# Side-chain substitutions in a minibinder against an HK97 family phage prohead protease

The target was an HK97 family phage prohead protease from Bacillaceae, possibly a single domain of it.

Target sequence: MTKPLVISGYALCWNERAFIHDDQGKFYEQFLPGAFVDSIKKRNQTVRYSHFSSLDFASAETGQLTLFEDEKGLSFRIELENNHENRLLYNLVRDGQIRHVSVGFKNAEFKVTKRGRRSFRLIKRAELVEISIVENPAYKTSIVRVGCNNSRLELISKIDKALSR

Starting binder sequence: YDIEEMEKIMKKIGEQYSDEDEEEVIEIIEEFWFDLVSKNGDDNEEQRRKSKRMLPILIIMFLKLKRKQEKEKKAKEQ

Here is the predicted structure of the unmutated complex.
């Protein structure tokens, strides 16, 4: 019997500002607590590498991905099937080669504020689509590590697996 | 190195060597990567770090594409 491959961490922390430079311009962005509470109940998120759909590793629907908003941020636990490709990913995380995550989201509800020439988006609510393991995160306090020492995530993970059967 | 370009190359390798043993194709990918890195140089620490993590990512891409192809082939035969 092989041990499951577990990785966990924070996809983002509340009120952390990220500098965004995309097709719509340059702006600062941050997530307010509660942004994903309704979305994560749908259990329709996936885990990817660098947002590539061909590199899917886990899903909330199957109970492999567990998500929970706590006072610090959006926490996650990912249980990877113990196969060759997933072990390669696990080893990259274990060895510190990849240490961060990013969120993929849509339909954001946000308030815009301006300070001088700076535009700030305060995201109150969004639909979470994915957690992606990335080299260069928008939110620098994001982190992924092997194992899980979050007892609340461990409990929720057991519930999610039971519901997925 | 552009990860989107590498994904296309891994797809082509998977299709071209679809009948080969998995471990043999992984060796081909390793040789491809070694050749590519030697041609472009690797004189700084950042480039070496990137090279170190890119090879496992390429192998992951290949393995996932192969699993998908095997699944599709099995569905067709039924």
């Amino acid at each position: 019997m092989t041990k499951p491959l577990v990785i966990s961490g924070y996809a983002l922390c509340w009120n952390e500002r990220a500098f965004i430079h995309d097709d719509q311009g340059k702006f600062y962005e941050q997530f307010l607590p509660g942004a994903f509470v309704d979305s994560i109940k749908k259990r329709n998120q996936t885990v990817r590498y660098s947002h590539f759909s061909s590199l899917d590793f886990a899903s909330a629907e199957t109970g492999q991905l567990t998500l929970f908003e706590d006072e610090k941020g959006l926490s996650f636990r990912i249980e990877l099937e113990n196969n060759h490709e997933n072990r390669l990913l696990y080893n990259l995380v274990r060895d510190g080669q990849i240490r961060h995550v990013s969120v993929g989201f849509k339909n954001a509800e946000f308030k815009v504020t301006k300070r001088g020439r700076r535009s700030f988006r305060l995201i109150k609510r969004a639909e979470l689509v994915e957690i992606s393991i990335v080299e260069n995160p928008a939110y620098k306090t994001s982190i992924v590590r092997v194992g899980c020492n979050n007892s609340r995530l461990e409990l929720i993970s057991k519930i999610d697996k039971a519901l997925s059967r | 190195y552009d990860i989107e370009e590498m994904e296309k190359i891994m797809k082509k390798i998977g299709e071209q060597y679809s009948d080969e043993d998995e471990e043999e194709v992984i060796e081909i990918i390793e040789e491809f990567w070694f050749d590519l890195v030697s041609k472009n140089g690797d004189d700084n620490e950042e480039q070496r770090r990137k090279s170190k993590r890119m090879l496992p990512i390429l192998i992951i891409m290949f393995l996932k594409l192969k699993r998908k192809q095997e699944k599709e082939k099995k569905a067709k035969e039924q």

All structures and binding effects described here were predicted by computation, and none was measured in a laboratory.

## Met54 to Gln

For the binder in complex with the target, Met54 to Gln was predicted to be an affinity-neutral change. Neither side chain at this position in the binder's third helix made a lasting target contact, which probably explains the tolerance. The starting design remained the baseline.

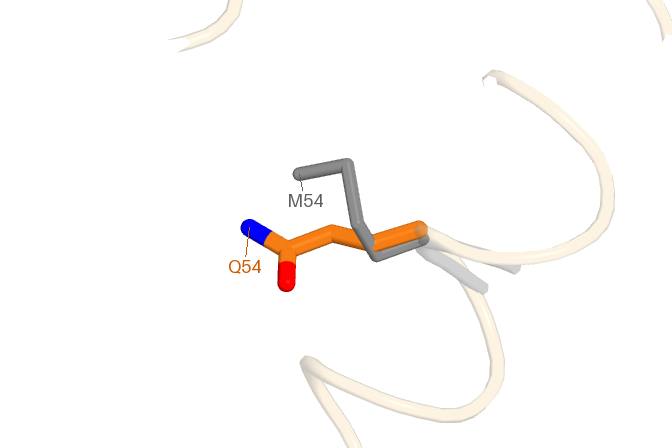
Met54 to Gln, with the old side chain in gray and the new one in orange; target residues, blue in these close-ups, are too distant to appear here. In every panel, a dashed line is a polar contact in that particular model; the text goes by what most predictions agree on, which may be fewer bonds.

## Ile59 to Gln, Ile60 to Val and Arg67 to Ser

Relative to the baseline, Ile59 to Gln, Ile60 to Val and Arg67 to Ser together greatly weakened the predicted association, and the variant could not be placed reliably on the target. In the binder's third helix, Ile59 had rested against target Leu88, Ile60 had nestled among target Phe57, Glu85, Leu88 and Leu89, and Arg67 had formed a salt bridge with target Glu85. Reduced hydrophobic contact and the missing positive charge could both have contributed. The baseline was retained.

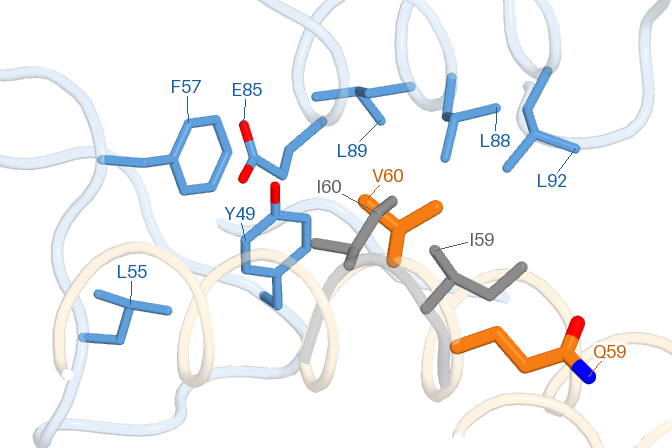
Ile60 to Val and Ile59 to Gln, shown with target residues including Phe57, Glu85, Leu88 and Leu89.

## Glu4 to Arg, Ile57 to Tyr and Ile60 to Leu

With Glu4 to Arg, Ile57 to Tyr and Ile60 to Leu, recognition of the target was predicted to deteriorate sharply, leaving no dependable model of the complex. Binder Glu4, in the first helix, had touched target Phe52, while binder Ile57 had met target Tyr49 and Leu92. Tyrosine may have been too bulky there, or leucine's different branching may have fitted poorly at position 60. The effects could not be separated, and the variant was discarded.

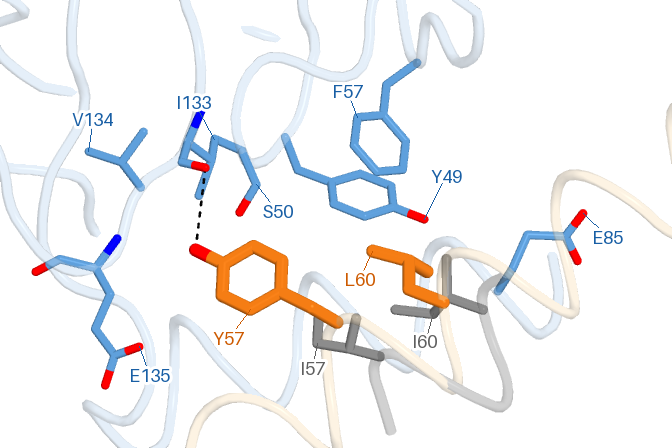
Ile60 to Leu and Ile57 to Tyr, shown with target residues including Tyr49, Phe57, Glu85 and Glu135.

## Glu7 to Pro, Ile57 to Leu and Leu63 to Ala

The binder received Glu7 to Pro, Ile57 to Leu and Leu63 to Ala, and the predicted outcome was a steep decline in binding, with the binder's position left uncertain. Binder Glu7 had hydrogen-bonded to target Ser54, and binder Leu63 had lain against target His84 and Glu85. Proline could have distorted the first helix, alanine offered little contact surface, and leucine changed the shape presented to target Tyr49 and Leu92. None of the substitutions was kept.

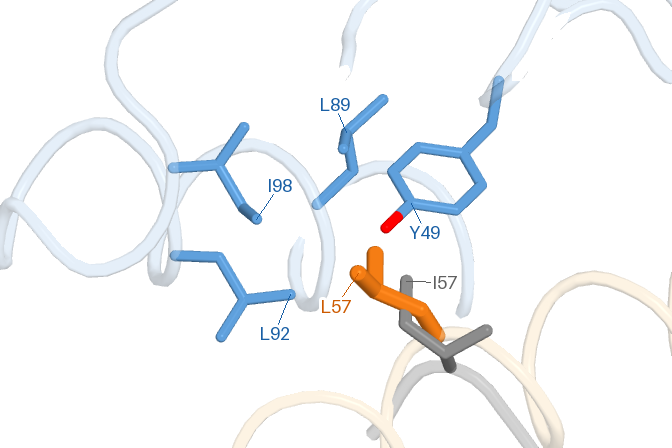
Ile57 to Leu, shown with target Tyr49, Leu89, Leu92 and Ile98.

## Ile57 to Glu and Arg67 to Gln

In the modelled complex, Ile57 to Glu with Arg67 to Gln was a strongly affinity-reducing combination that gave no well-defined binding arrangement. Glutamate would have brought a charge to the largely nonpolar surface of target Tyr49 and Leu92, and neutral glutamine could not preserve the salt bridge to target Glu85. Either might account for the loss, and the baseline stood.

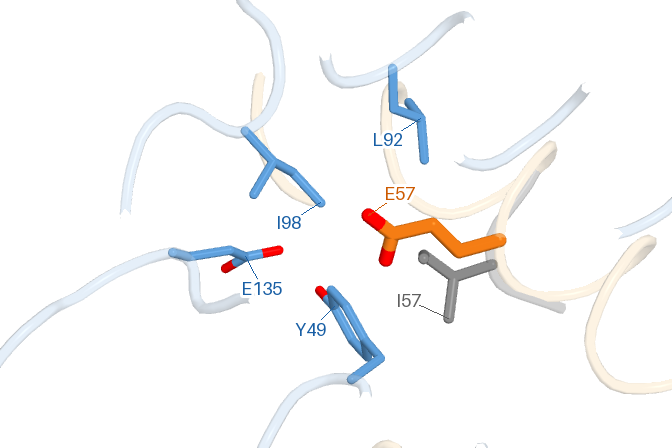
Ile57 to Glu, overlaid on the baseline structure with target Tyr49, Leu92, Ile98 and Glu135.

## Lys64 to Ile

Compared with the baseline, Lys64 to Ile alone severely weakened the predicted association, and no trustworthy complex emerged. This lysine in the binder's third helix had extended along target loop residues Leu55, Asp56 and Phe57 and hydrogen-bonded to the backbone of Asp56. The site appeared to need both a long, flexible chain and a polar tip, and isoleucine has neither. Lysine was retained.

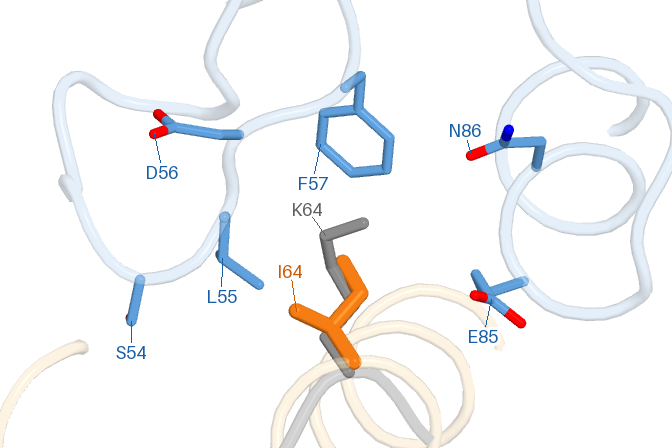
Lys64 to Ile, overlaid on the baseline structure with target residues including Leu55, Asp56 and Phe57.

## Pro56 to Leu and Leu63 to Phe

After Pro56 to Leu and Leu63 to Phe, computed recognition of the target deteriorated markedly, and the binding geometry was unresolved. Binder Pro56 had contacted target Leu92, and binder Leu63 had contacted target His84 and Glu85. Both replacements were larger and may have fitted poorly against this helical part of the target, although neither was examined alone. The pair was dropped.

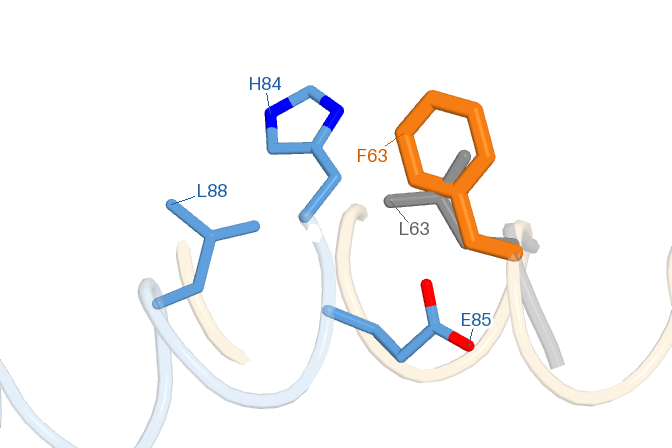
Leu63 to Phe, overlaid on the baseline structure with target His84, Glu85 and Leu88.

## Lys52 to Gln and Lys64 to Leu

Lys52 to Gln and Lys64 to Leu were introduced together, and the result was a large decline in predicted binding, without a credible bound structure. Binder Lys52 had only grazed target Gln97. Position 64 was the likelier cause, since leucine, like isoleucine, cannot donate a side-chain hydrogen bond to the backbone of target Asp56. The baseline was unchanged.

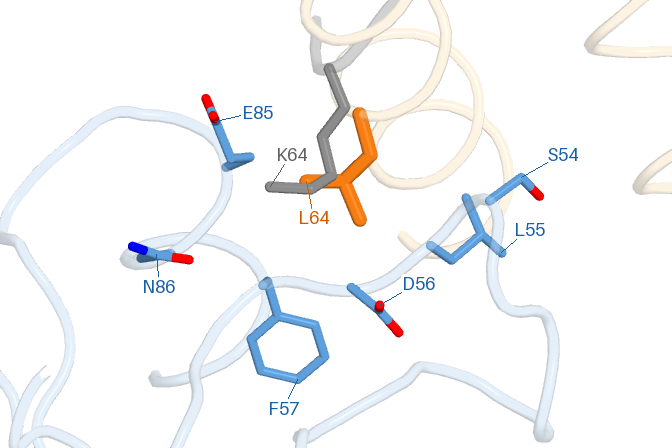
Lys64 to Leu, shown with target residues including Leu55, Asp56, Phe57 and Glu85.

## Ile3 to Leu

For the bound minibinder, Ile3 to Leu was predicted to be an affinity-enhancing change. Both side chains, near the start of the first helix, contacted target Tyr49 and Phe52. In the variant, binder Glu7 also reached target Phe52, and binder Lys52 settled against target Gln97. Leucine may have seated the helix better against the aromatic rings while keeping the contact hydrophobic. This variant became the baseline.

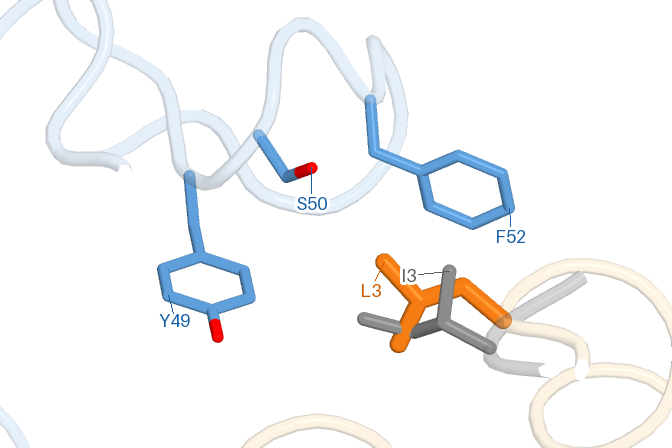
Ile3 to Leu, shown with target Tyr49, Ser50 and Phe52.

## Lys68 to Glu

Relative to the new baseline, Lys68 to Glu left the predicted association essentially unaltered. Neither residue at this third-helix position engaged the target consistently, which probably made the charge reversal tolerable. Neighboring binder Arg67 gained a contact with target Asn83, without evident benefit. The substitution was not adopted.

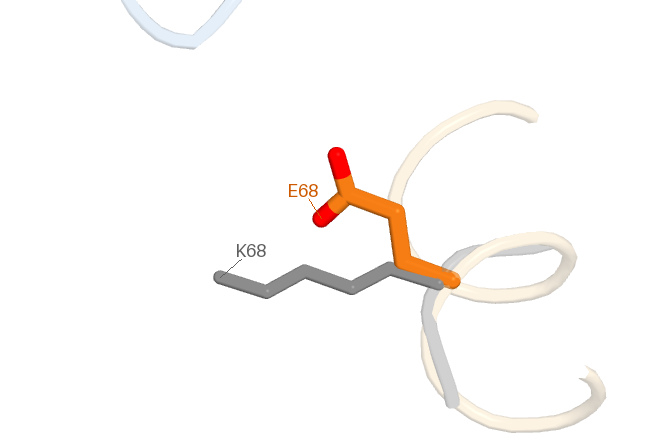
Lys68 to Glu, with no target residue near enough to be drawn.

## Lys50 to His and Arg53 to Ile

With Lys50 to His and Arg53 to Ile, both in the third helix, recognition of the target was predicted to improve. Binder Lys50 had made no persistent contact, whereas His50 touched and hydrogen-bonded to target Glu135. Binder Ile53 gave up arginine's salt bridge to Glu135, but stayed against target Gln97 and Glu135 and added target Ile98.

Elsewhere, binder Met61 gained contact with target Phe52, while binder Lys52 lost target Gln97 and binder Ile57 lost target Leu92. The substitutions may have been complementary, with histidine supplying a polar partner for Glu135 and isoleucine adding hydrophobic contact. Both were carried forward.

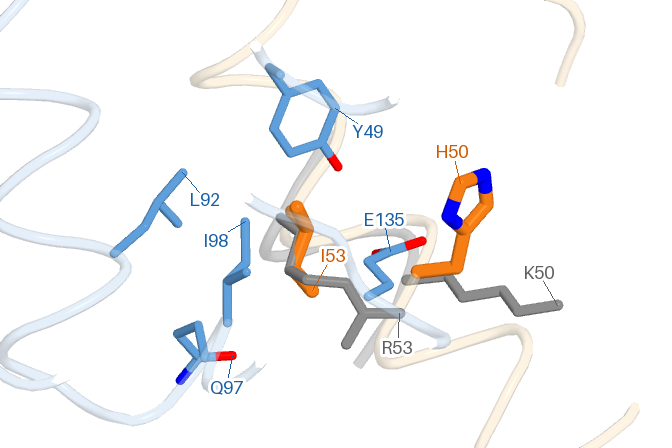
Arg53 to Ile and Lys50 to His, shown with target residues including Gln97, Ile98 and Glu135.

## Leu63 to Ser

A single substitution, Leu63 to Ser, was made, and the outcome was a decline in predicted binding. The small, polar serine still touched target Glu85 but no longer reached target His84, suggesting that leucine's nonpolar bulk was useful there. Binder Arg49 also came close to target Arg99, a potentially repulsive pairing. Leucine was kept.

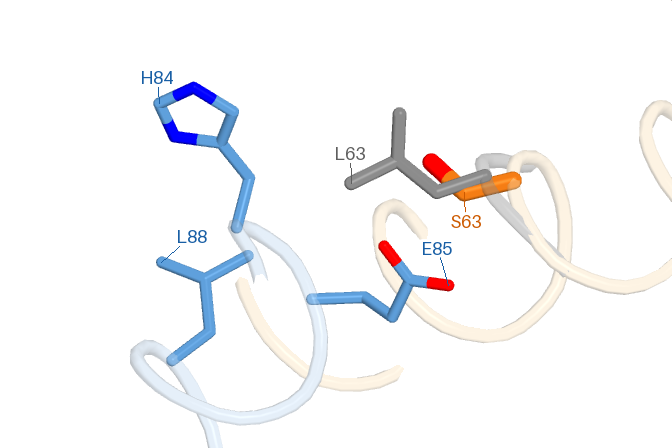
Leu63 to Ser, shown with target His84, Glu85 and Leu88.

## Gln16 to Lys, Arg49 to Lys and Pro56 to Gln

In complex with the target, the variant combining Gln16 to Lys, Arg49 to Lys and Pro56 to Gln had enhanced predicted affinity. Binder position 16 stayed clear of the target. Binder Arg49 had brushed target Gln97, and Lys49 lightly touched both Gly96 and Gln97. Binder Gln56 kept proline's contact with target Leu92, and binder Arg67 gained close contacts with target Asn83 and Glu85. Removing a proline may have allowed a more regular third helix, but its contribution was not isolated. All three substitutions entered the baseline.

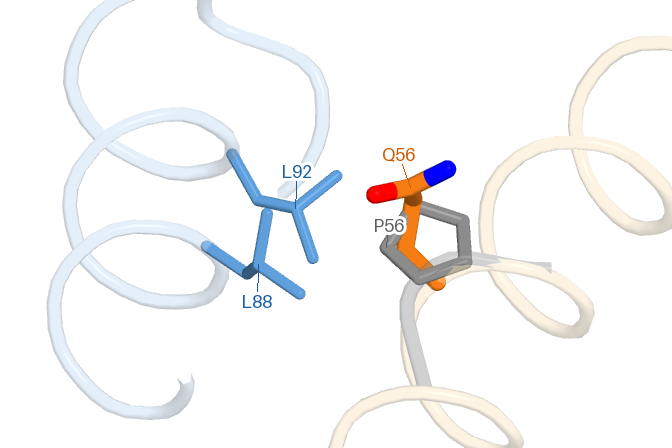
Pro56 to Gln, shown with target Leu88 and Leu92.

## Glu7 to Ala and Lys49 to Arg

Against this baseline, Glu7 to Ala with Lys49 to Arg did not appreciably alter the predicted association. Binder Ala7 kept the contact with target Phe52 but lost the hydrogen bond to target Ser54, while the restored Arg49 hydrogen-bonded to the backbone of target Gln97. These effects may have cancelled, or both may have been small. Neither substitution was retained.

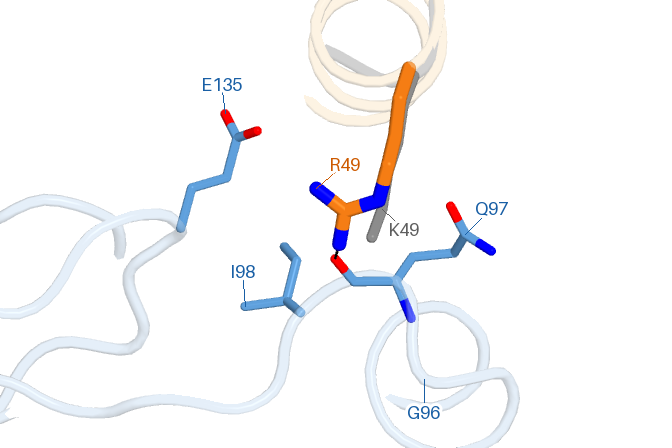
Lys49 to Arg, shown with target Gly96, Gln97, Ile98 and Glu135.

## Glu7 to Ala, Asp43 to Thr and Lys68 to Glu

With Glu7 to Ala, Asp43 to Thr and Lys68 to Glu, recognition of the target was predicted to continue much as before. Binder position 43, in a loop, and position 68 made no stable target contacts before or after. Binder Ala7 again touched target Phe52 without bonding to Ser54. Because Arg49 was absent this time, the result suggested that the Ser54 hydrogen bond contributed little. The baseline was kept.

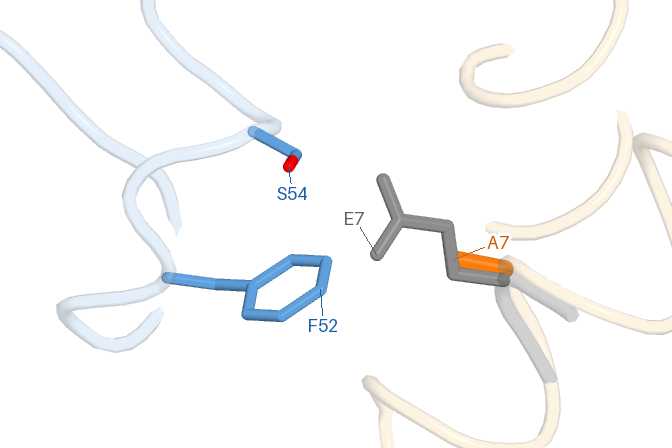
Glu7 to Ala, shown with target Phe52 and Ser54.

## Final design and interface requirements

The best design carried Ile3 to Leu, Gln16 to Lys, Arg49 to Lys, Lys50 to His, Arg53 to Ile and Pro56 to Gln. Its predicted binding was far stronger than that of the starting design, and its interface was modelled with confidence.

Final binder sequence: YDLEEMEKIMKKIGEKYSDEDEEEVIEIIEEFWFDLVSKNGDDNEEQRKHSKIMLQILIIMFLKLKRKQEKEKKAKEQ

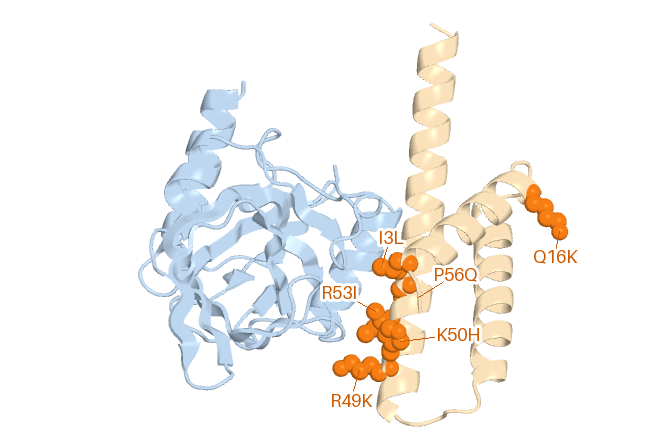
The final complex, with the target in pale blue, the binder in pale orange and side chains that differ from the start as orange spheres.

The predictions favored an interface carried mainly by the binder's third helix, with a hydrophobic center: Ile57 against target Tyr49, Ile59 against Leu88, Ile60 among Phe57, Leu88 and Leu89, Met61 against Phe52 and Leu55, and Leu63 against His84 and Glu85. Around it, they favored binder Lys64 bonding to the backbone of target Asp56, Arg67 pairing with target Glu85, and His50 with Ile53 at target Glu135 and Ile98. Binder Gln56 was accommodated beside target Leu92. From the other helices, binder Leu3 met target Phe52, and binder Glu22, whose role was untested, hydrogen-bonded to target His84.

The clearest changes to avoid were a branched hydrophobic residue at binder position 64 and a small polar one at 63. Every variant altering binder Ile57, Ile59, Ile60 or Arg67 also had much weaker predicted binding, though always with other substitutions present. Binder positions 43, 54 and 68, and alanine at position 7, appeared to offer latitude but no predicted gain.